Engineer: The target is a NIPSNAP domain-containing protein from a Chloroflexota bacterium: MYRYRAYQQVIYGRFNEFLKAWQELSAISRKKGWPEPSVWTPTVGTANEAVVEVEFQNLAAFQSYSDAFQSDAEAMKLFRGTAEIVVQGSAHDEIVEQVTKPLA

The starting binder is a nanobody: QVQLQESGGGLVQAGGSLRLSCTTSGFPAIGYHISWFRQAPGEEREFVGEIARMFFFPRYADSVKGRFTISRDNAKNTFYLQMNSLKTEDTAVYYCARRRNSRSSPSDLEAYAPWGQGTQVTVSS

Structure prediction before any mutation:
């Protein structure tokens, strides 16, 4: 099991707009049968940081999801709309793999 | 083993367009964080732009913003630099490079390995 995490700093006072955009993107993901993104903020940590996380089984599944997302006009319009509410240059990402087995 | 190879350079008149390719091997394209750089004679390598895996906005140097576009074709393991409205000052050797981690500055040359061999772009008036 893998997780892709995209870290972004949201402009102060604009978090509700960021959350609304990602709620709409999650609705598109559900409608399309894509993995649904989750949004996390630190209870302890960098105050204006938000993490968008997606879970997938392997890199091939992530590549298929990425291709489908980037080809979807509605999803891309919503994603591009978040450009003005995040701090430019603040983004970074990671892909992590679970090395422990899930409990039955 | 990660390898990068640029292609598509050449001679073009000012105002023209050119598309460079960066072919990757050894890892699926979605696993790369690729930037384009350029180097004119006697100058240091200059950041041109970057593309990330997902949920990033591509970033471009001010000198090329609105004229250059970076894209990815995962099926072909290839990244592209589309250069439009070319100017004589765009003349340089163009490189693609893999960013080793996304926490460093995108213009920090030491954050990149490997580099491609480069492709020459010459813009004539």
């Amino acid at each position: 099991m893998y997780r892709y995490r995209a870290y972004q700093q949201v402009i102060y006072g604009r978090f509700n707009e960021f959350l609304k955009a990602w709620q709409e993107l999650s609705a598109i993901s559900r409608k399309k049968g894509w993995p649904e993104p989750s949004v996390w903020t630190p209870t302890v940590g960098t105050a204006n940081e938000a993490v968008v996380e997606v879970e997938f089984q392997n890199l091939a599944a992530f590549q298929s999801y990425s291709d489908a997302f980037q080809s979807d006009a509605e999803a891309m319009k919503l994603f591009r709309g978040t450009a003005e509410i995040v701090v430019q240059g603040s983004a970074h990402d990671e892909i992590v793999e679970q090395v422990t087995k899930p409990l039955a | 083993q990660v390898q990068l190879q640029e292609s598509g350079g050449g001679l073009v008149q000012a105002g023209g367009s050119l598309r460079l390719s960066c072919t990757t091997s050894g890892f699926p394209a979605i696993g790369y964080h690729i930037s384009w750089f350029r180097q004119a004679p006697g100058e240091e390598r200059e950041f041109v732009g970057e593309i990330a895996r997902m949920f990033f906005f591509p970033r471009y140097a001010d000198s090329v913003k609105g004229r250059f576009t970076i894209s990815r074709d995962n099926a072909k393991n290839t990244f592209y630099l589309q250069m439009n409205s070319l100017k004589t000052e765009d003349t340089a050797v163009y490189y693609c490079a893999r960013r080793r981690n996304s926490r460093s500055s995108p213009s920090d040359l030491e954050a990149y390995a490997p580099w491609g061999q480069g492709t020459q772009v010459t813009v004539s008036s």

How does it sit?

Analyst: The structures, and each mutation's effect on binding, are computed rather than measured. Numbering is sequential along each chain, not by an antibody scheme.

In the binder's CDR2, Met54, Phe55 and Phe57 cover a largely hydrophobic surface of helices and strands, while Arg53 forms a salt bridge with target Asp93. CDR1 rests against the helix carrying target Leu59, Phe62 and Gln63, and CDR3 meets target His92 and Asp93.

Engineer: What happens with F57I in CDR2 and S102H in CDR3?

Analyst: The pair is predicted to be harmful, so the starting design stays. Originally, Phe57 lies against target Phe79, Arg80, Thr82 and Ala83, and Ser102 hydrogen-bonds to the backbone of target Asp93. The variant cannot be placed reliably, so its contacts offer no explanation.

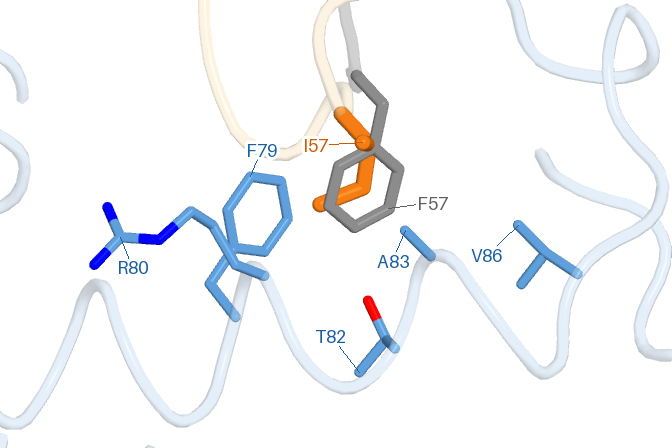
F57I is shown with the old side chain gray, the new one orange, and target residues including Phe79 and Arg80 blue. Dashes in these pictures mark polar contacts in a single prediction; the text goes by what most predictions agree on, which may be fewer bonds.

Engineer: And G31V, in CDR1?

Analyst: It is predicted to be highly advantageous and becomes the best design so far. Glycine has no stable contact, while valine grazes target Leu59. The backbone of binder Ile30 gains a hydrogen bond to target Gln63, though binder Phe27 and Met54 lose contacts. Valine may help by restricting a flexible loop.

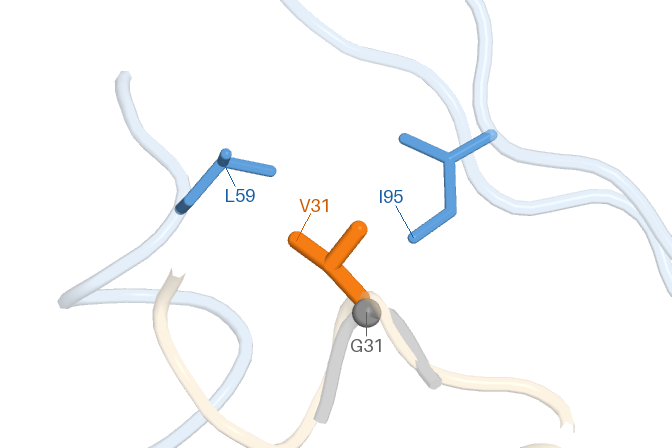
G31V is shown beside target Leu59 and Ile95.

Engineer: What about adding I30A in CDR1 and S104G in CDR3?

Analyst: Together they are predicted to be helpful, and both carry forward. Ala30 keeps isoleucine's contacts with target Phe62 and Gln63, and binder Phe27 and Pro28 settle against that helix. Position 104 has no lasting contact either way. A smaller residue 30 may let CDR1 fit better, but neither mutation is isolated.

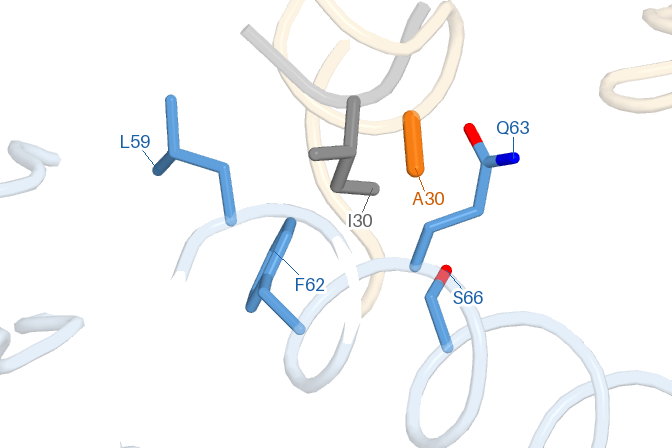
I30A appears with target Leu59, Phe62, Gln63 and Ser66.

Engineer: How does F57Y fare?

Analyst: It is predicted to be tolerated, with no real gain, so Phe57 stays. Tyrosine keeps a ring against target Phe79 and Ala83, trades Arg80 for Val86 and Ala91, and hydrogen-bonds to Thr82.

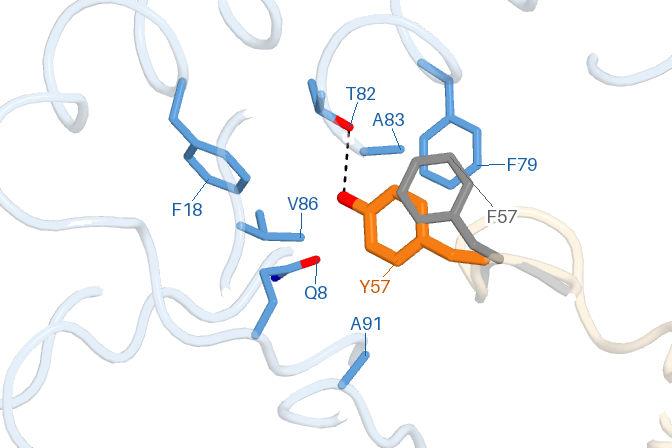
F57Y is shown among target residues including Phe79, Thr82, Val86 and Ala91.

Engineer: Two histidines in CDR2, A52H and M54H?

Analyst: That variant is predicted to be severely damaging. Position 52 remains at the fringe, near target Asp93. His54 keeps methionine's neighbours, target Tyr4, Phe62, Tyr65, Ser66 and Phe69, and adds a hydrogen bond to Ser66. This aromatic pocket probably prefers a flexible, nonpolar chain, although His52 could share the blame.

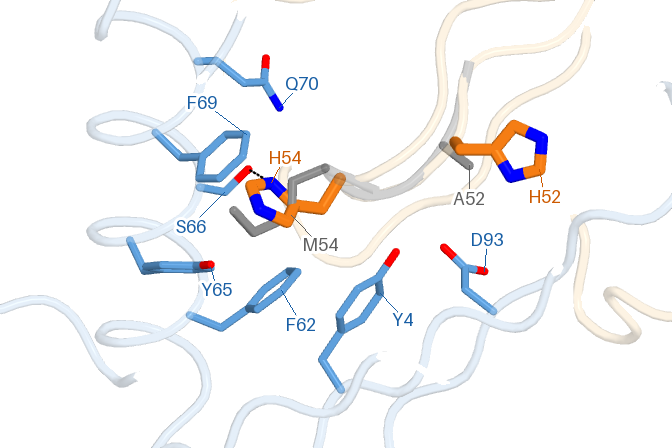
M54H and A52H appear with target residues including Tyr4, Phe62, Ser66 and Asp93.

Engineer: What does L109A do in CDR3?

Analyst: It is predicted to be harmless, but brings no benefit and is not kept. Neither side chain makes steady contact with the target.

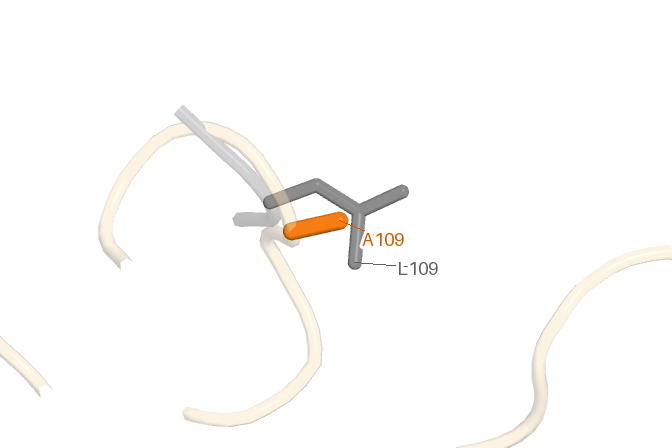
L109A is shown with no target residue close enough to draw.

Engineer: And a larger side chain in CDR1, V31F?

Analyst: This is predicted to be very harmful. Phenylalanine retains the contacts valine now has with target Leu59 and Ile95, and adds Phe62. However, binder Pro28 loses its packing, and binder Ala29 its backbone hydrogen bond to target Gln63. The ring seems to fit at its neighbours' expense.

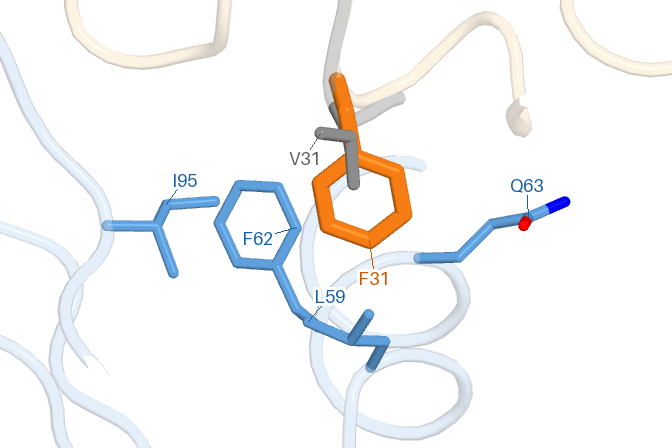
V31F is shown with target Leu59, Phe62, Gln63 and Ile95.

Engineer: What about A52G in CDR2?

Analyst: Predicted to be advantageous, it joins the best design so far. Alanine only brushes target Asp93, and glycine has no stable contact. Binder Arg53 gains packing against target Ile95, but that also happens in variants that bring no benefit, so the contacts leave this gain unexplained.

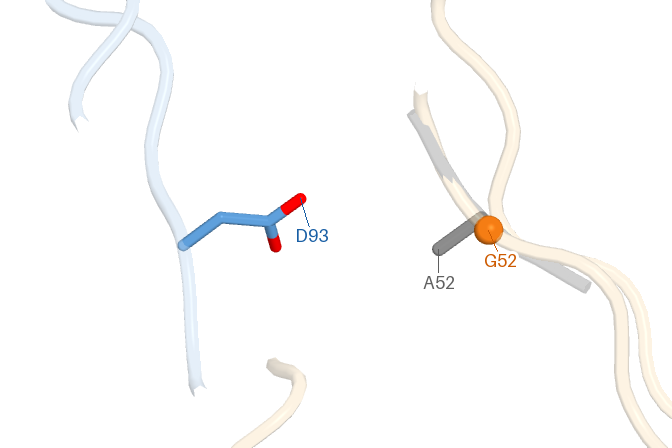
A52G is shown near target Asp93.

Engineer: Suppose R53Y is combined with F57Y.

Analyst: The combination is predicted to be strongly damaging. Tyr53 still lies against target Tyr4 and Ile95 and makes a backbone hydrogen bond with Asp93, but the salt bridge is gone. Binder Ala30 also loses its bond to target Gln63. Since F57Y alone is tolerated in an earlier design, replacing the charged arginine is the likelier cause.

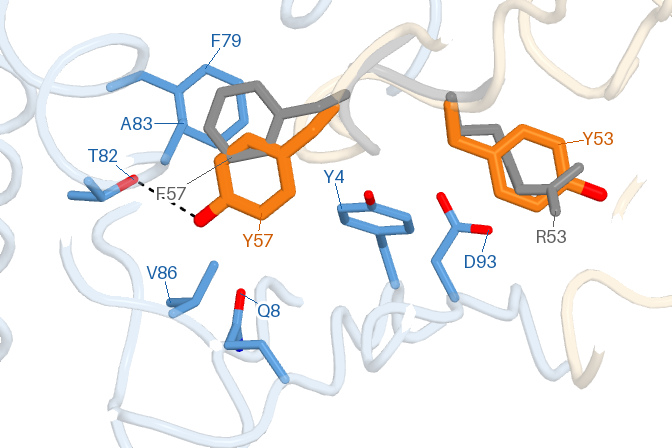
F57Y and R53Y appear with target residues including Tyr4, Phe79, Thr82 and Asp93.

Engineer: What is the effect of M54S?

Analyst: It is predicted to be very harmful. Serine hydrogen-bonds to target Ser66 but gives up all of methionine's packing in the aromatic pocket. That polar bond is apparently a poor exchange for buried hydrophobic surface.

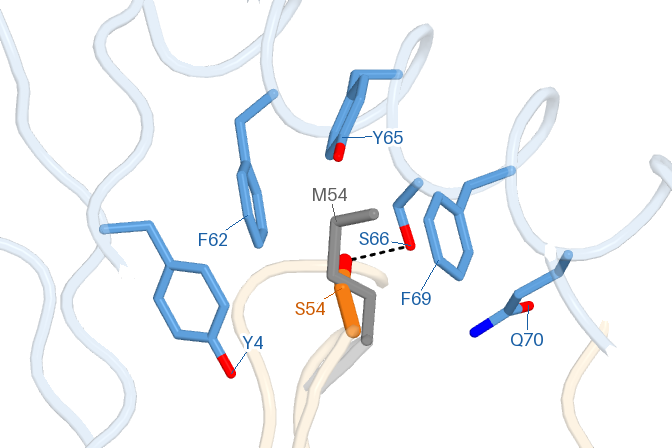
M54S is shown with target residues including Phe62, Tyr65, Ser66 and Phe69.

Engineer: And A30V in CDR1 with F55P in CDR2?

Analyst: These are predicted to be severely damaging together. Phe55 reaches target Tyr4, Ala6, Val52 and Val54 on the strands and Trp22, Tyr65, Phe69 and Phe79 on the helices. Proline keeps only Phe79 and loses the backbone hydrogen bond to Tyr4. CDR1 also loses backbone bonds to target Gln63. The emptied pocket plausibly dominates, but the two effects cannot be separated.

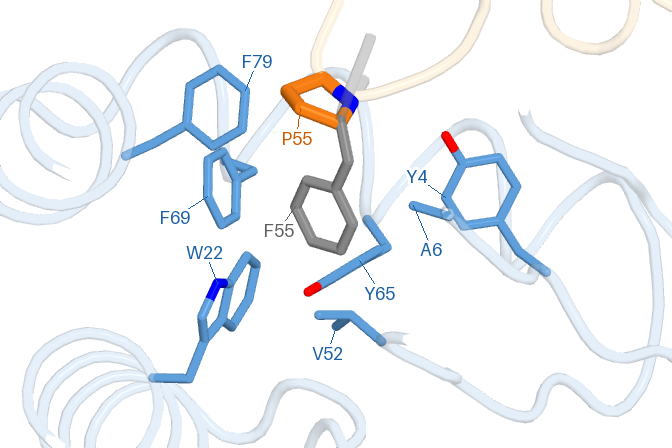
F55P appears among target residues including Tyr4, Trp22, Tyr65 and Phe79.

Engineer: How about P28S in CDR1 with R103Y in CDR3?

Analyst: This variant is predicted to be highly harmful. Ser28 replaces proline's packing against target Leu59 and Gln63 with a hydrogen bond to Gln63, while binder Ala29 and Ala30 lose theirs. Tyr103 touches target His92 without arginine's hydrogen bond. Losing proline may loosen CDR1, though either mutation could be responsible.

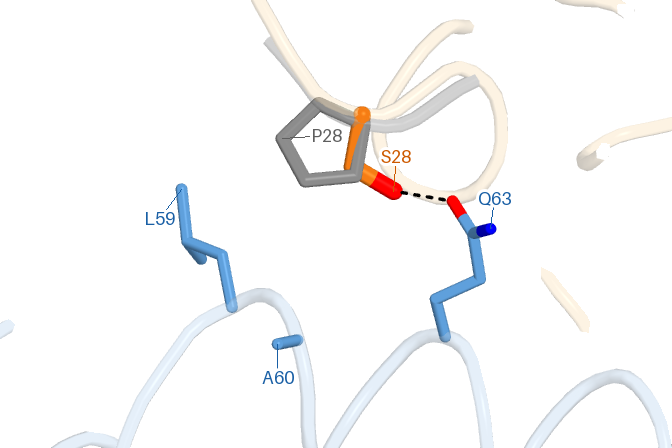
P28S is shown beside target Leu59, Ala60 and Gln63.

Engineer: What does M54G do?

Analyst: It is predicted to be damaging, though less so than serine. Glycine only skims target Tyr4 and Phe62, vacating the pocket methionine fills. Binder Arg53 gains a backbone hydrogen bond to target Tyr4, which may soften the loss.

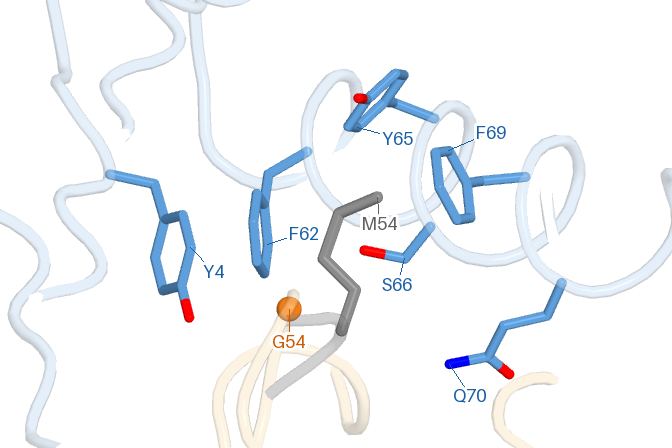
M54G appears with target residues including Tyr4, Phe62, Tyr65 and Phe69.

Engineer: And F57V?

Analyst: Valine here is predicted to be harmful. It reaches target Phe79 but misses Arg80, Thr82 and Ala83, and binder Phe56 loses contact with target His92. It appears too short to span this helical patch.

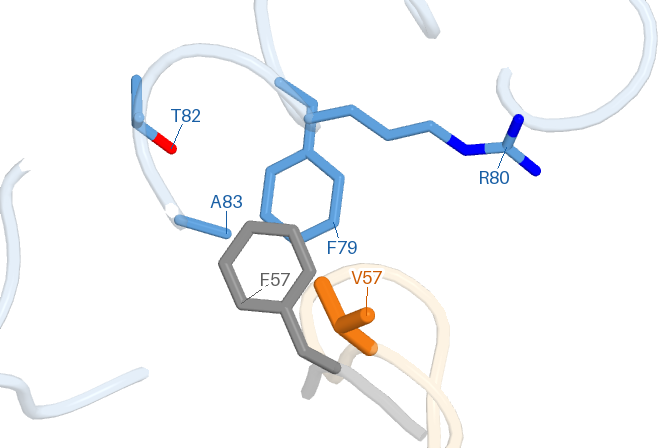
F57V is shown with target Phe79, Arg80, Thr82 and Ala83.

Engineer: Back in CDR1, what about P28I?

Analyst: It is predicted to be tolerated without improving anything, so proline stays. Isoleucine covers the same target residues, Leu59 and Gln63. Binder Val31 gains target Phe62 as binder Phe27 loses Leu59. Proline's ring therefore seems dispensable if the packing is preserved.

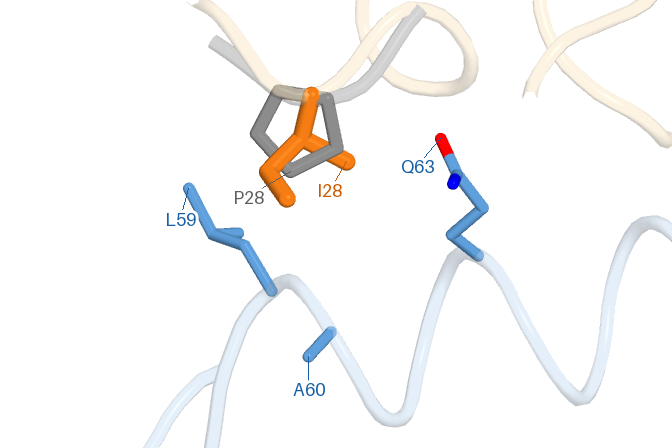
P28I appears beside target Leu59, Ala60 and Gln63.

Engineer: What does F57I do on its own?

Analyst: Alone, it is predicted to be damaging. Isoleucine holds target Phe79 and Arg80 but loses Thr82 and Ala83, and binder Phe56 comes away from target Ala91 and His92. Alongside valine and tyrosine, this suggests that the site needs a broad ring, beyond simple hydrophobicity.

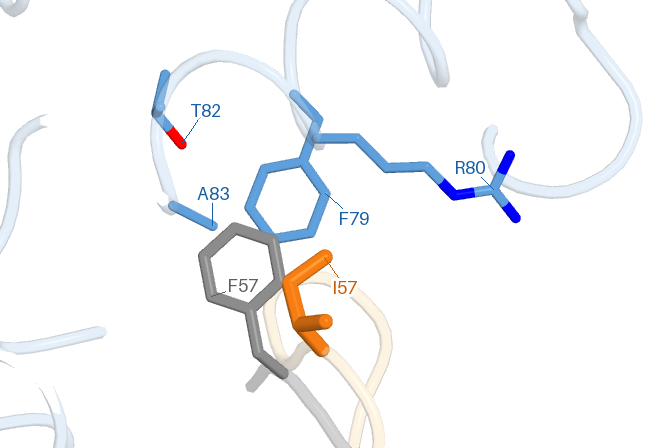
F57I is shown against target Phe79, Arg80, Thr82 and Ala83.

Engineer: And F27Y in CDR1?

Analyst: The mutation is predicted to be harmless, leaving the best design so far unchanged. Either ring rests on target Leu59, and the hydroxyl adds no contact.

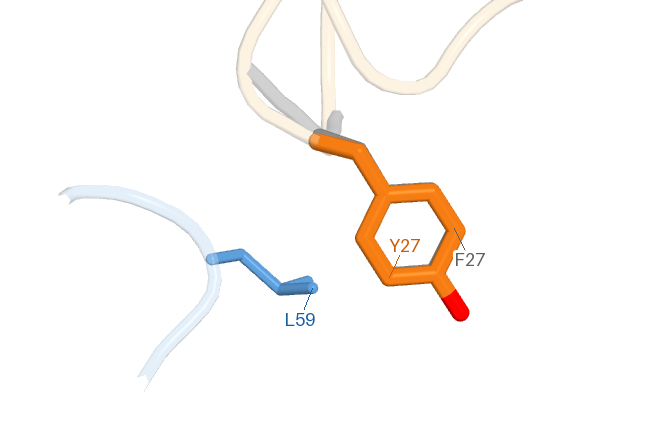
F27Y is shown next to target Leu59.

Engineer: How does R103K fare in CDR3?

Analyst: Lysine is predicted to be tolerated, about level with arginine, which stays. It still lies against target His92 but lacks the hydrogen bond, so that bond appears unnecessary.

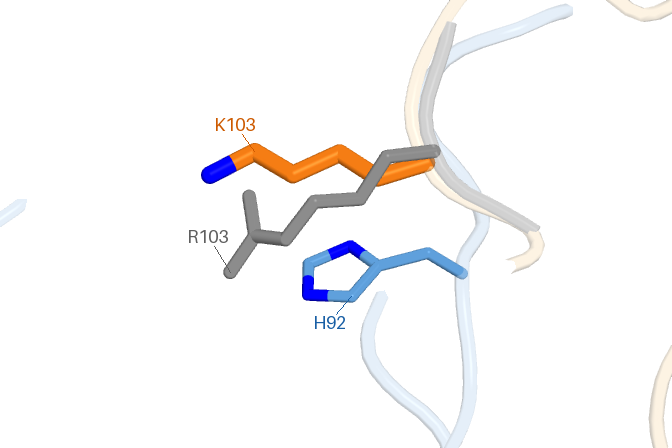
R103K appears beside target His92.

Engineer: And R103P?

Analyst: That is predicted to be very damaging. Proline also touches target His92 without the hydrogen bond, but now binder Ser102 loses its bonds to target Asp93, and binder Phe56 loses His92. Proline's constrained backbone probably distorts the loop.

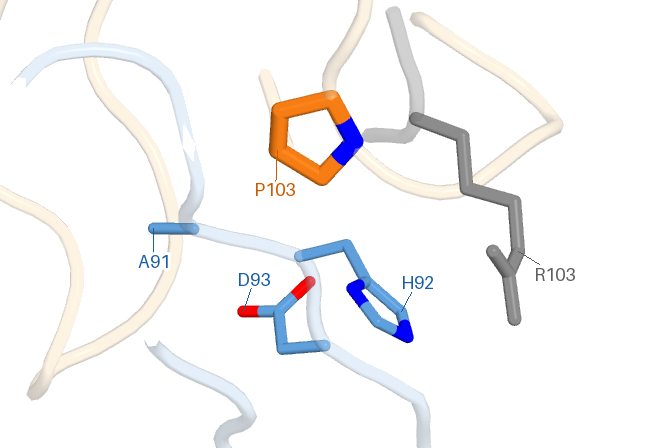
R103P is shown with target Ala91, His92 and Asp93.

Engineer: Which design is best overall?

Analyst: The one carrying I30A, G31V, A52G and S104G, which is predicted to bind far better than the start and has a confidently modelled interface: QVQLQESGGGLVQAGGSLRLSCTTSGFPAAVYHISWFRQAPGEEREFVGEIGRMFFFPRYADSVKGRFTISRDNAKNTFYLQMNSLKTEDTAVYYCARRRNSRGSPSDLEAYAPWGQGTQVTVSS

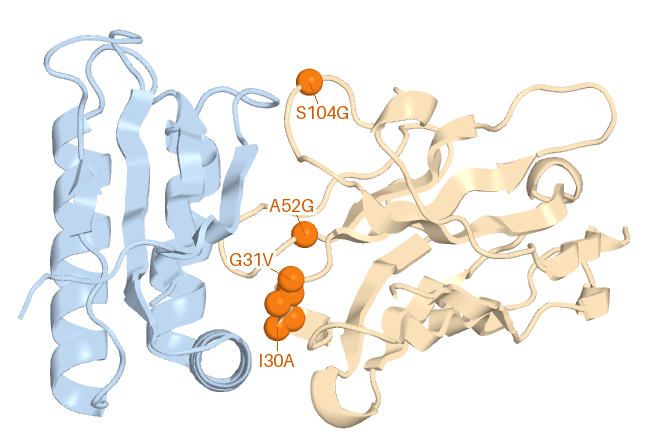
The final complex is shown with the target pale blue, the binder pale orange and the side chains that differ from the start as orange spheres.

Engineer: So what does this target want from a binder?

Analyst: The predictions favor a hydrophobic CDR2 core: flexible, nonpolar Met54 in the aromatic pocket, Phe55 between strands and helices, and phenylalanine or tyrosine at 57. Beside it, they favor glycine at 52 and Arg53 paired with target Asp93, though the evidence for 53 and 55 comes from double mutations.

In CDR1, they favor nonpolar packing at 28, valine at 31 and probably a small residue at 30, with the backbone bonded to target Gln63. In CDR3, arginine or lysine suits 103, with Ser102 bonded to target Asp93.

They argue against polar or tiny residues at 54, branched aliphatic ones at 57, a bulky ring at 31 and proline at 103. An added hydrogen bond or contact is not expected to pay when it costs core packing or the surrounding loop's fit.